The binder covers a mixed surface on a stress protein from Actinomycetes: helical segments, a strand and nearby loop residues, with arginines scattered among nonpolar side chains. It is a nanobody, numbered here sequentially along its chain rather than by an antibody scheme. Every structure and outcome below is a model's prediction, untested by experiment.

Target: MIRNVVVGRVREGVPAEAIERGLQALRDLTVDGVDFRLVAGLDLGLREGGASFAITGDFVDEDAYRTYDLDAEHNRIRAEMFAPISEIILRVQFRLPD

Starting nanobody: QVQLVESGGGLVQAGGSLRLSCAASGRTYSVDGYGWFRQAQGKEREFVATINVGTRVTYYTNSVKGRFTISRDDATNTVYLQMNSLKPEDTAIYYCAAAEVEIYLDNPPPSLYSYWGQGTQVTVSS

Predicted structure:
């Protein structure tokens, strides 16, 4: 089991509604032949100067993650809904304990 | 480990064109963006252009907008910089760079890029 973690920072002045539209599009996304559980949310503002949103997804293996990562609709959402509002987006993938 | 190898540099007359290539190899699936930087003699390395892999979003420094085009061929993992209407002030060593973060900044600092090529010299004579 692999967990993908995405942390992004948006441009100054971007309203929470714009971020949430992108997060909801990802929550609604399905990718043929890949089962994944996606959880996403806005930063709570508990620290200053941090990120704006986070996304986690759990995949059975690396091939499942790569199929999701390369999916055309997934990447359309990134390009149309996240790229225009974002400054930097970071990703990390790690293995979950069995 | 990502290896970047530039080619296509050389001497060209002002107003001319040149196409730089950057062949990327190794663990390139982790690369979110490629960029071109340049360094003129006695100056700091400066941003020229960047392209995001998945989103294909591009950014250019103001002095090259309309003259330079960054592109990427997915099949060959090759990044290009098409340079048109070249000026003497474009003379520099051009470096290909790769980042493992998505960068949507107009003037990203070199520190965001983890891998660098050896550079290729471009000389524009007046």
């Amino acid at each position: 089991m692999i967990r993908n973690v995405v942390v992004g920072r948006v441009r100054e002045g971007v309203p929470a509604e714009a971020i949430e539209r992108g997060l909801q599009a990802l929550r609604d996304l399905t990718v043929d032949g890949v089962d994944f559980r996606l959880v996403a949310g806005l930063d709570l503002g508990l620290r200053e100067g941090g990120a704006s949103f986070a996304i986690t997804g759990d995949f059975v293996d690396e091939d499942a993650y790569r199929t999701y990562d390369l999916d055309a609709e997934h990447n359309r959402i990134r390009a149309e809904m996240f790229a225009p509002i974002s400054e930097i987006i970071l990703r990390v993938q790690f293995r979950l304990p069995d | 480990q990502v290896q970047l190898v530039e080619s296509g540099g050389g001497l060209v007359q002002a107003g001319g064109s040149l196409r730089l290539s950057c062949a990327a190899s190794g663990r390139t699936y982790s690369v979110d963006g490629y960029g071109w930087f340049r360094q003129a003699q006695g100056k700091e390395r400066e941003f020229v252009a960047t392209i995001n892999v998945g989103t294909r979003v591009t950014y250019y420094t103001n002095s090259v907008k309309g003259r330079f085009t960054i592109s990427r061929d997915d099949a060959t993992n090759t990044v290009y910089l098409q340079m048109n209407s070249l000026k003497p002030e474009d003379t520099a060593i051009y470096y290909c760079a790769a980042a493992e973060v998505e960068i949507y900044l107009d003037n990203p600092p070199p520190s965001l890029y983890s891998y660098w090529g050896q550079g290729t010299q471009v000389t524009v004579s007046s």

Each trial makes one change to the parent, the best design so far.

## Trial 1: Y29F

Q: Is Y29F expected to enhance or reduce affinity?

A: It is expected to enhance it. In CDR1, tyrosine packs against target R66, while phenylalanine, lacking the hydroxyl, only grazes it. Binder Y104 gains packing on target I89, but these shifts do not clearly explain the improvement. Y29F is carried forward.

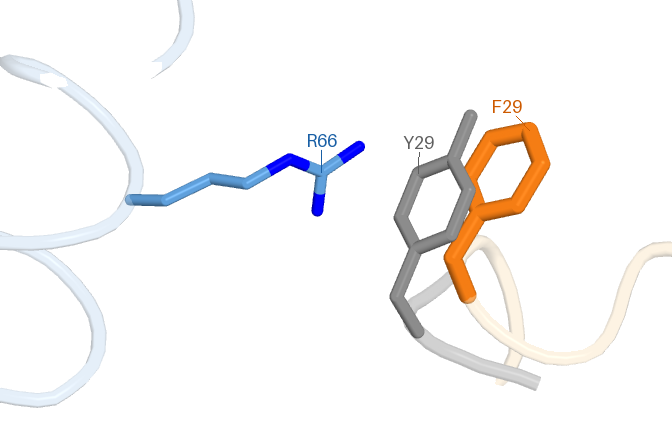
Y29F beside target R66, with the old side chain gray, the new one orange and target residues blue. Dashes in these pictures mark polar contacts in a single prediction; only those that persist from model to model count as bonds in the text.

## Trial 2: Y59N

Q: Does Y59N reduce the binder's predicted affinity?

A: No, it raises it. The shorter asparagine gives up this CDR2 tyrosine's hydrogen bond to target R11, and binder Y104 loses its packing on target I89. However, binder D106 now forms a salt bridge with R11, which may prefer a charged partner. Y59N joins the parent.

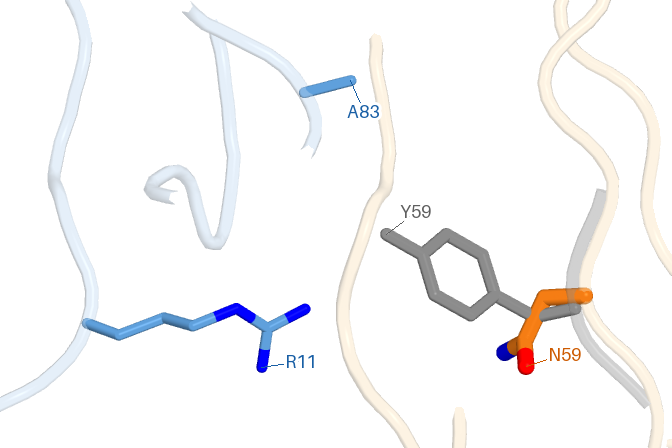
Y59N with target R11 and A83.

## Trial 3: Y104E

Q: Would you expect Y104E to help the binder engage the target?

A: No, it should hinder engagement severely. Y104, in CDR3, packs on target A83, S86 and E87, while its backbone hydrogen-bonds to target R11 and the E87 backbone. Glutamate yields no reliable pose, perhaps because a flexible, charged chain cannot replace a broad ring.

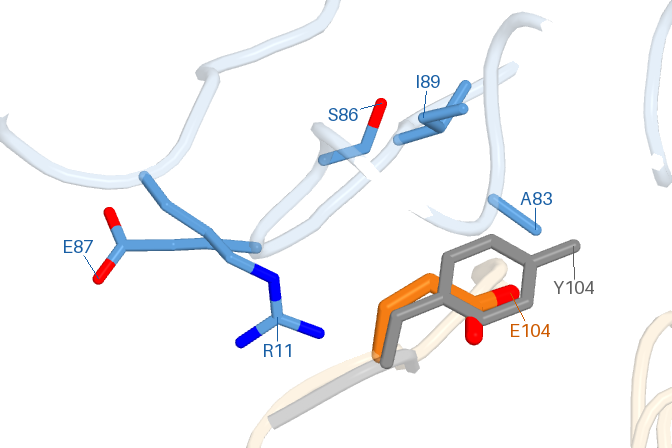
Y104E among target R11, A83, S86, E87 and I89.

## Trial 4: G54V

Q: If G54V were the only difference from the parent, would predicted binding remain the same?

A: Yes, roughly. This CDR2 glycine hardly reaches target N75 and R78. Valine packs against them, and binder V101 picks up target I88, yet the added contact brings no clear benefit. Glycine stays.

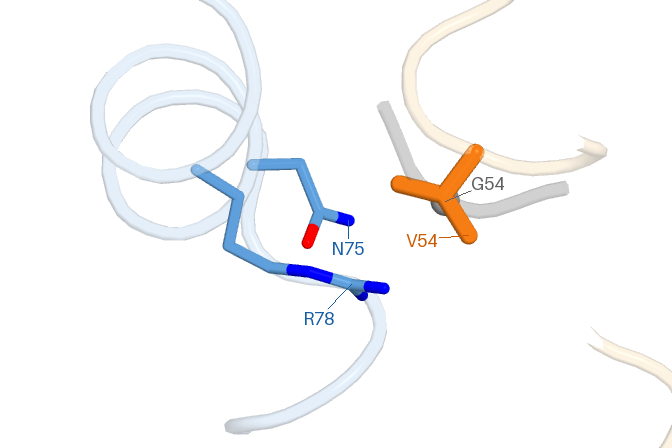
G54V beside target N75 and R78.

## Trial 5: T55V

Q: How does T55V affect the computed favourability of binding?

A: It falls sharply. T55, in CDR2, rests on target R78 and A79, while valine keeps only A79. Target R11 also loses its bonds to binder D106 and the Y104 backbone. The two side chains are similar in shape, so threonine's hydroxyl may help seat the binder.

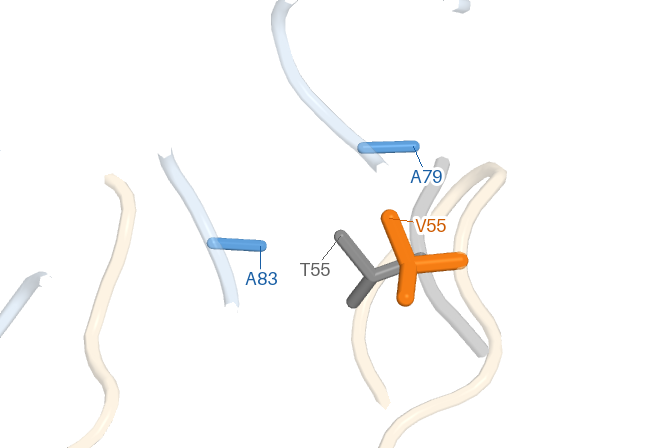
T55V with target A79 and A83, the old binder overlaid on the new pose.

## Trial 6: G54L

Q: Does the G54L variant retain less predicted affinity than the parent?

A: No, it retains about the same. Leucine extends from CDR2 to pack on target N75, R78 and A79. Binder V101 gains target I88, while binder T55 loses R78. As with valine, bulk seems tolerated but unrewarded, and the parent stands.

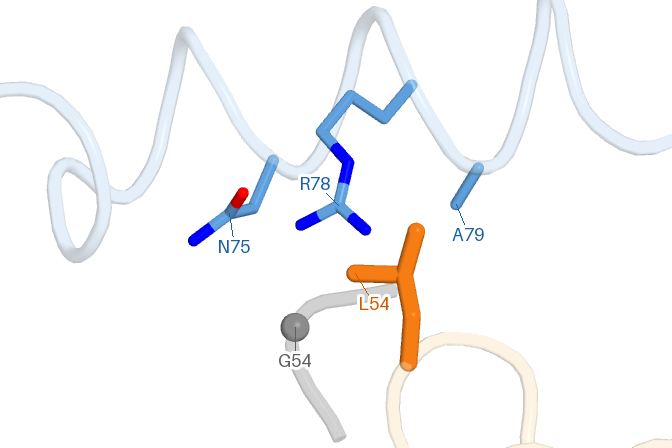
G54L against target N75, R78 and A79.

## Trial 7: L105D

Q: Is L105D expected to enhance or reduce affinity?

A: It is expected to reduce it. This CDR3 leucine packs on target E87, which aspartate only brushes. Binder V101 gains target I88, but binder D106 loses its salt bridge to target R11. An acid beside E87 and D106 plausibly brings repulsion as well as poorer packing.

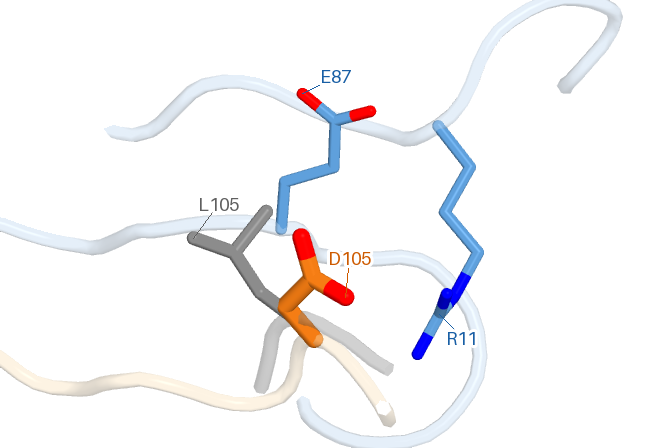
L105D with target R11 and E87.

## Trial 8: F29P

Q: Does F29P reduce the binder's predicted affinity?

A: No, it leaves it about as is. In the current parent, F29 packs on target R66, whereas proline makes only glancing contact. This CDR1 contact therefore seems to contribute little. Phenylalanine stays.

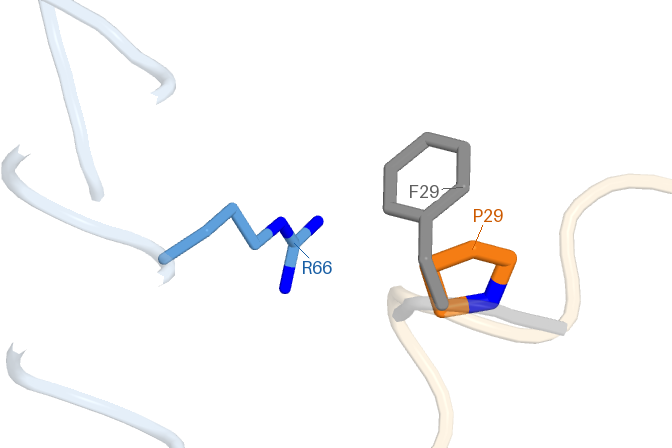
F29P beside target R66.

## Trial 9: D32S

Q: Would you expect D32S to help the binder engage the target?

A: No, predicted engagement is essentially unaffected. D32, in CDR1, forms a salt bridge with target R91, and serine makes no lasting target contact. The bridge may be dispensable because binder E102 also pairs with R91. The parent keeps D32.

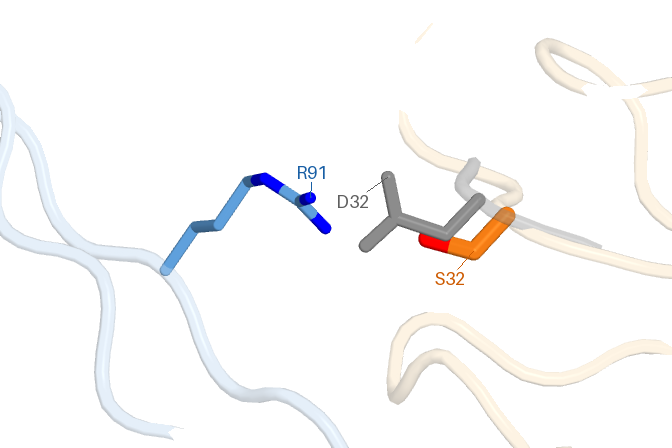
D32S near target R91.

## Trial 10: Y104K

Q: If Y104K were the only difference from the parent, would predicted binding remain the same?

A: No, it would drop steeply. Replacing the CDR3 ring that lies on target A83, S86 and E87 with lysine leaves no dependable pose. Both charges fare badly here, which points to the missing ring more than to the sign of the charge.

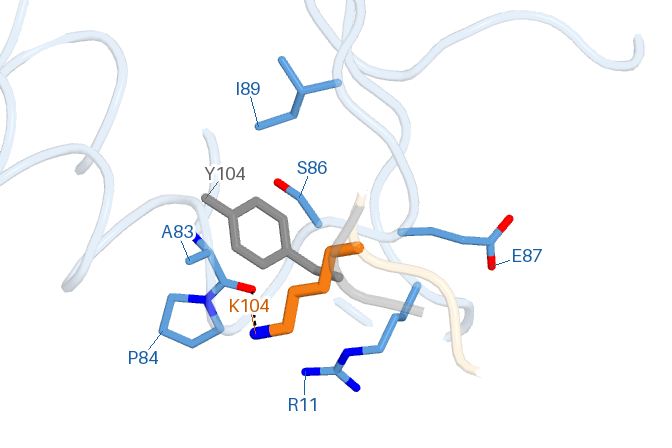
Y104K among target R11, A83, S86, E87 and I89.

## Trial 11: E102Y

Q: How does E102Y affect the computed favourability of binding?

A: It goes far down. E102, in CDR3, makes salt bridges to target R78 and R91, packs on target I89 and bonds to its backbone. Tyrosine keeps the I89 contacts, packs on the arginines and hydrogen-bonds to them, and binder Y104 also gains I89. Neutral contacts apparently cannot substitute for charge pairing.

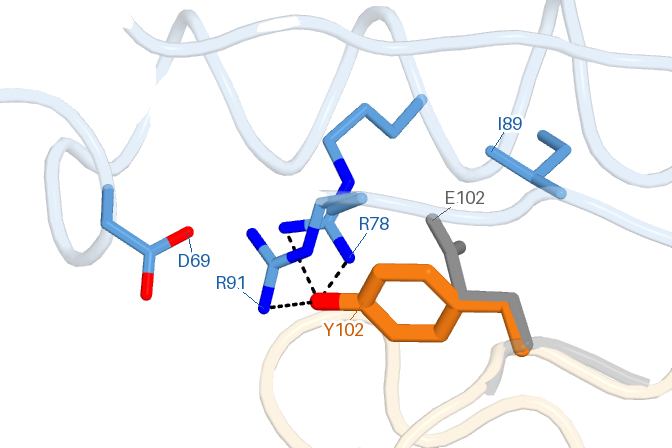
E102Y with target D69, R78, I89 and R91.

## Trial 12: E102D

Q: Does the E102D variant retain less predicted affinity than the parent?

A: No, it holds more. Aspartate preserves the salt bridges to target R78 and R91, along with the packing and backbone bond at target I89. The contacts alone do not explain the gain, though a shorter acid may have less flexibility to lose on binding. E102D is carried forward.

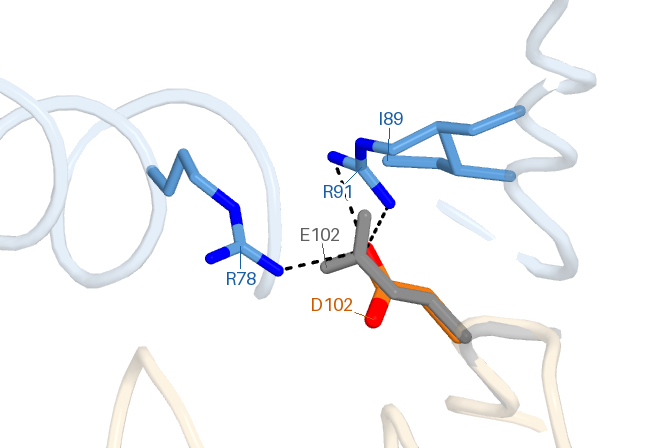
E102D with target R78, I89 and R91.

## Trial 13: Y104I

Q: Is Y104I expected to enhance or reduce affinity?

A: It is expected to reduce it greatly. In this parent, tyrosine packs on target A83 and S86 and keeps its backbone bonds to target R11 and E87. With isoleucine, no convincing pose emerges, so being hydrophobic seems insufficient at this CDR3 position.

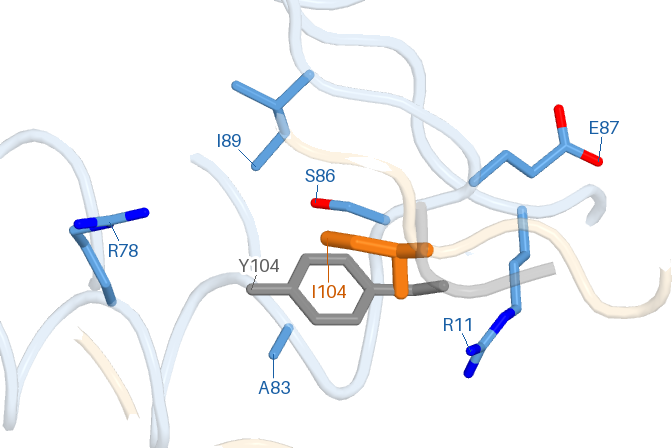
Y104I among target R11, A83, S86, E87 and I89.

## Trial 14: Y104V

Q: Does Y104V reduce the binder's predicted affinity?

A: Yes, by a wide margin. Valine also leaves the pose uncertain. Short and branched, it probably cannot cover target A83 and S86 as the flat ring does.

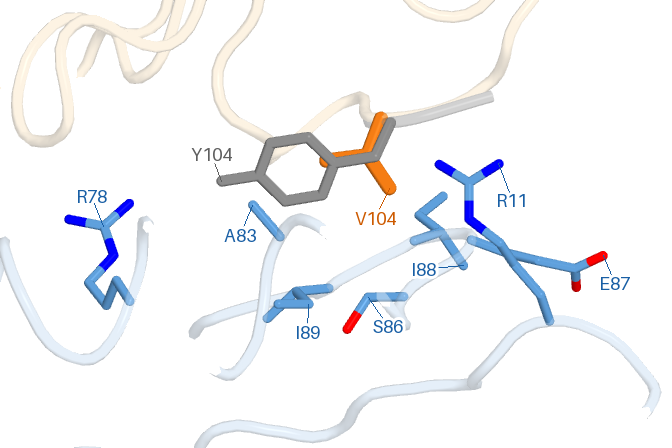
Y104V among target R11, A83, S86, E87 and I89.

## Trial 15: D102G

Q: Would you expect D102G to help the binder engage the target?

A: No, it should hinder engagement badly. Glycine keeps the backbone bond to target I89 but loses the packing there and the salt bridges to target R78 and R91. Backbone pairing alone looks inadequate at this point in CDR3.

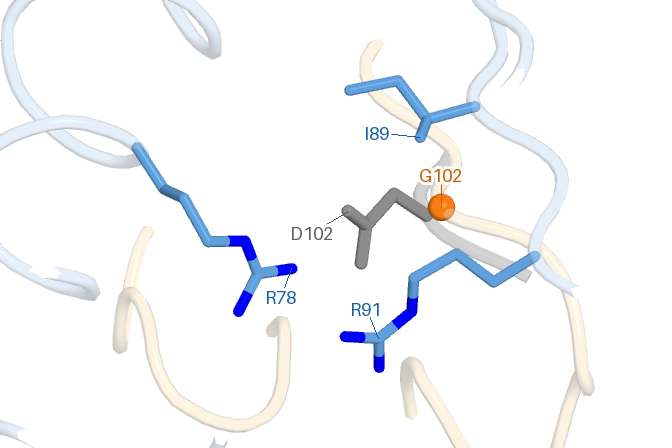
D102G with target R78, I89 and R91.

## Trial 16: Y104M

Q: If Y104M were the only difference from the parent, would predicted binding remain the same?

A: No, it would decrease substantially. Methionine keeps the backbone bonds to target R11 and E87, still packs on target A83 and S86, and adds target I89. Packing on target I88 passes from binder L105 to L112. These contacts do not account for the drop, but it fits a preference for tyrosine's rigid ring.

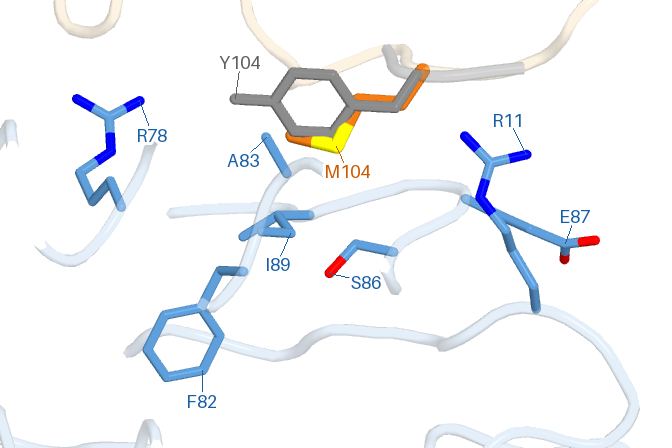
Y104M among target R11, A83, S86, E87 and I89.

## Trial 17: D102Q

Q: How does D102Q affect the computed favourability of binding?

A: It drops a long way. Glutamine retains the contacts with target I89, but offers target R78 only a hydrogen bond and loses target R91. Binder V101 replaces L105 on target I88. Since the similarly sized glutamate works well here, the missing charge is the likely cause.

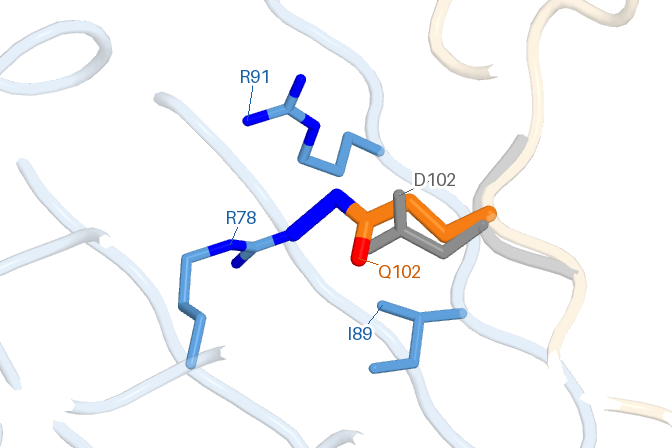
D102Q with target R78, I89 and R91.

## Trial 18: L112Y

Q: Does the L112Y variant retain less predicted affinity than the parent?

A: No, it retains much the same. This CDR3 leucine scarcely meets target I88 in the parent. The larger tyrosine packs against it without an evident payoff, so leucine stays.

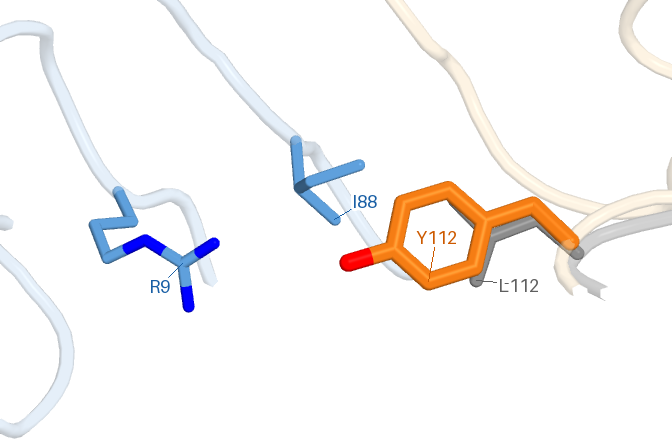
L112Y near target R9 and I88.

## What this target wants

The best design is Y29F/Y59N/E102D, predicted to bind far better than the start, with a confidently modelled interface.

Final nanobody: QVQLVESGGGLVQAGGSLRLSCAASGRTFSVDGYGWFRQAQGKEREFVATINVGTRVTNYTNSVKGRFTISRDDATNTVYLQMNSLKPEDTAIYYCAAAEVDIYLDNPPPSLYSYWGQGTQVTVSS

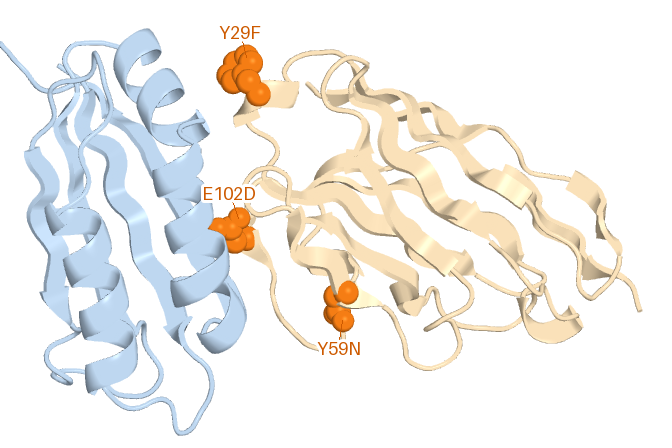
The final complex, with the target pale blue, the binder pale orange and side chains that differ from the start as orange spheres.

The predictions favor a CDR3 that pairs its backbone with the target strand at E87 and I89. Binder position 102 needs an acid, preferably aspartate, for target R78 and R91. Position 104 wants tyrosine over target A83 and S86, though no other aromatic was tried. Leucine suits position 105, against target E87 and I88.

In CDR2, the predictions favor threonine at 55, against target R78 and A79. They also prefer asparagine to tyrosine at 59, possibly because target R11 can then pair with binder D106. Phenylalanine beats tyrosine at 29 in CDR1, although proline does about as well as phenylalanine.

Extra bulk at binder positions 54 and 112 earns little, and the salt bridge from binder D32 appears optional. The changes to avoid, on these predictions, are a neutral residue at 102, a charged or aliphatic one at 104, aspartate at 105 and valine at 55.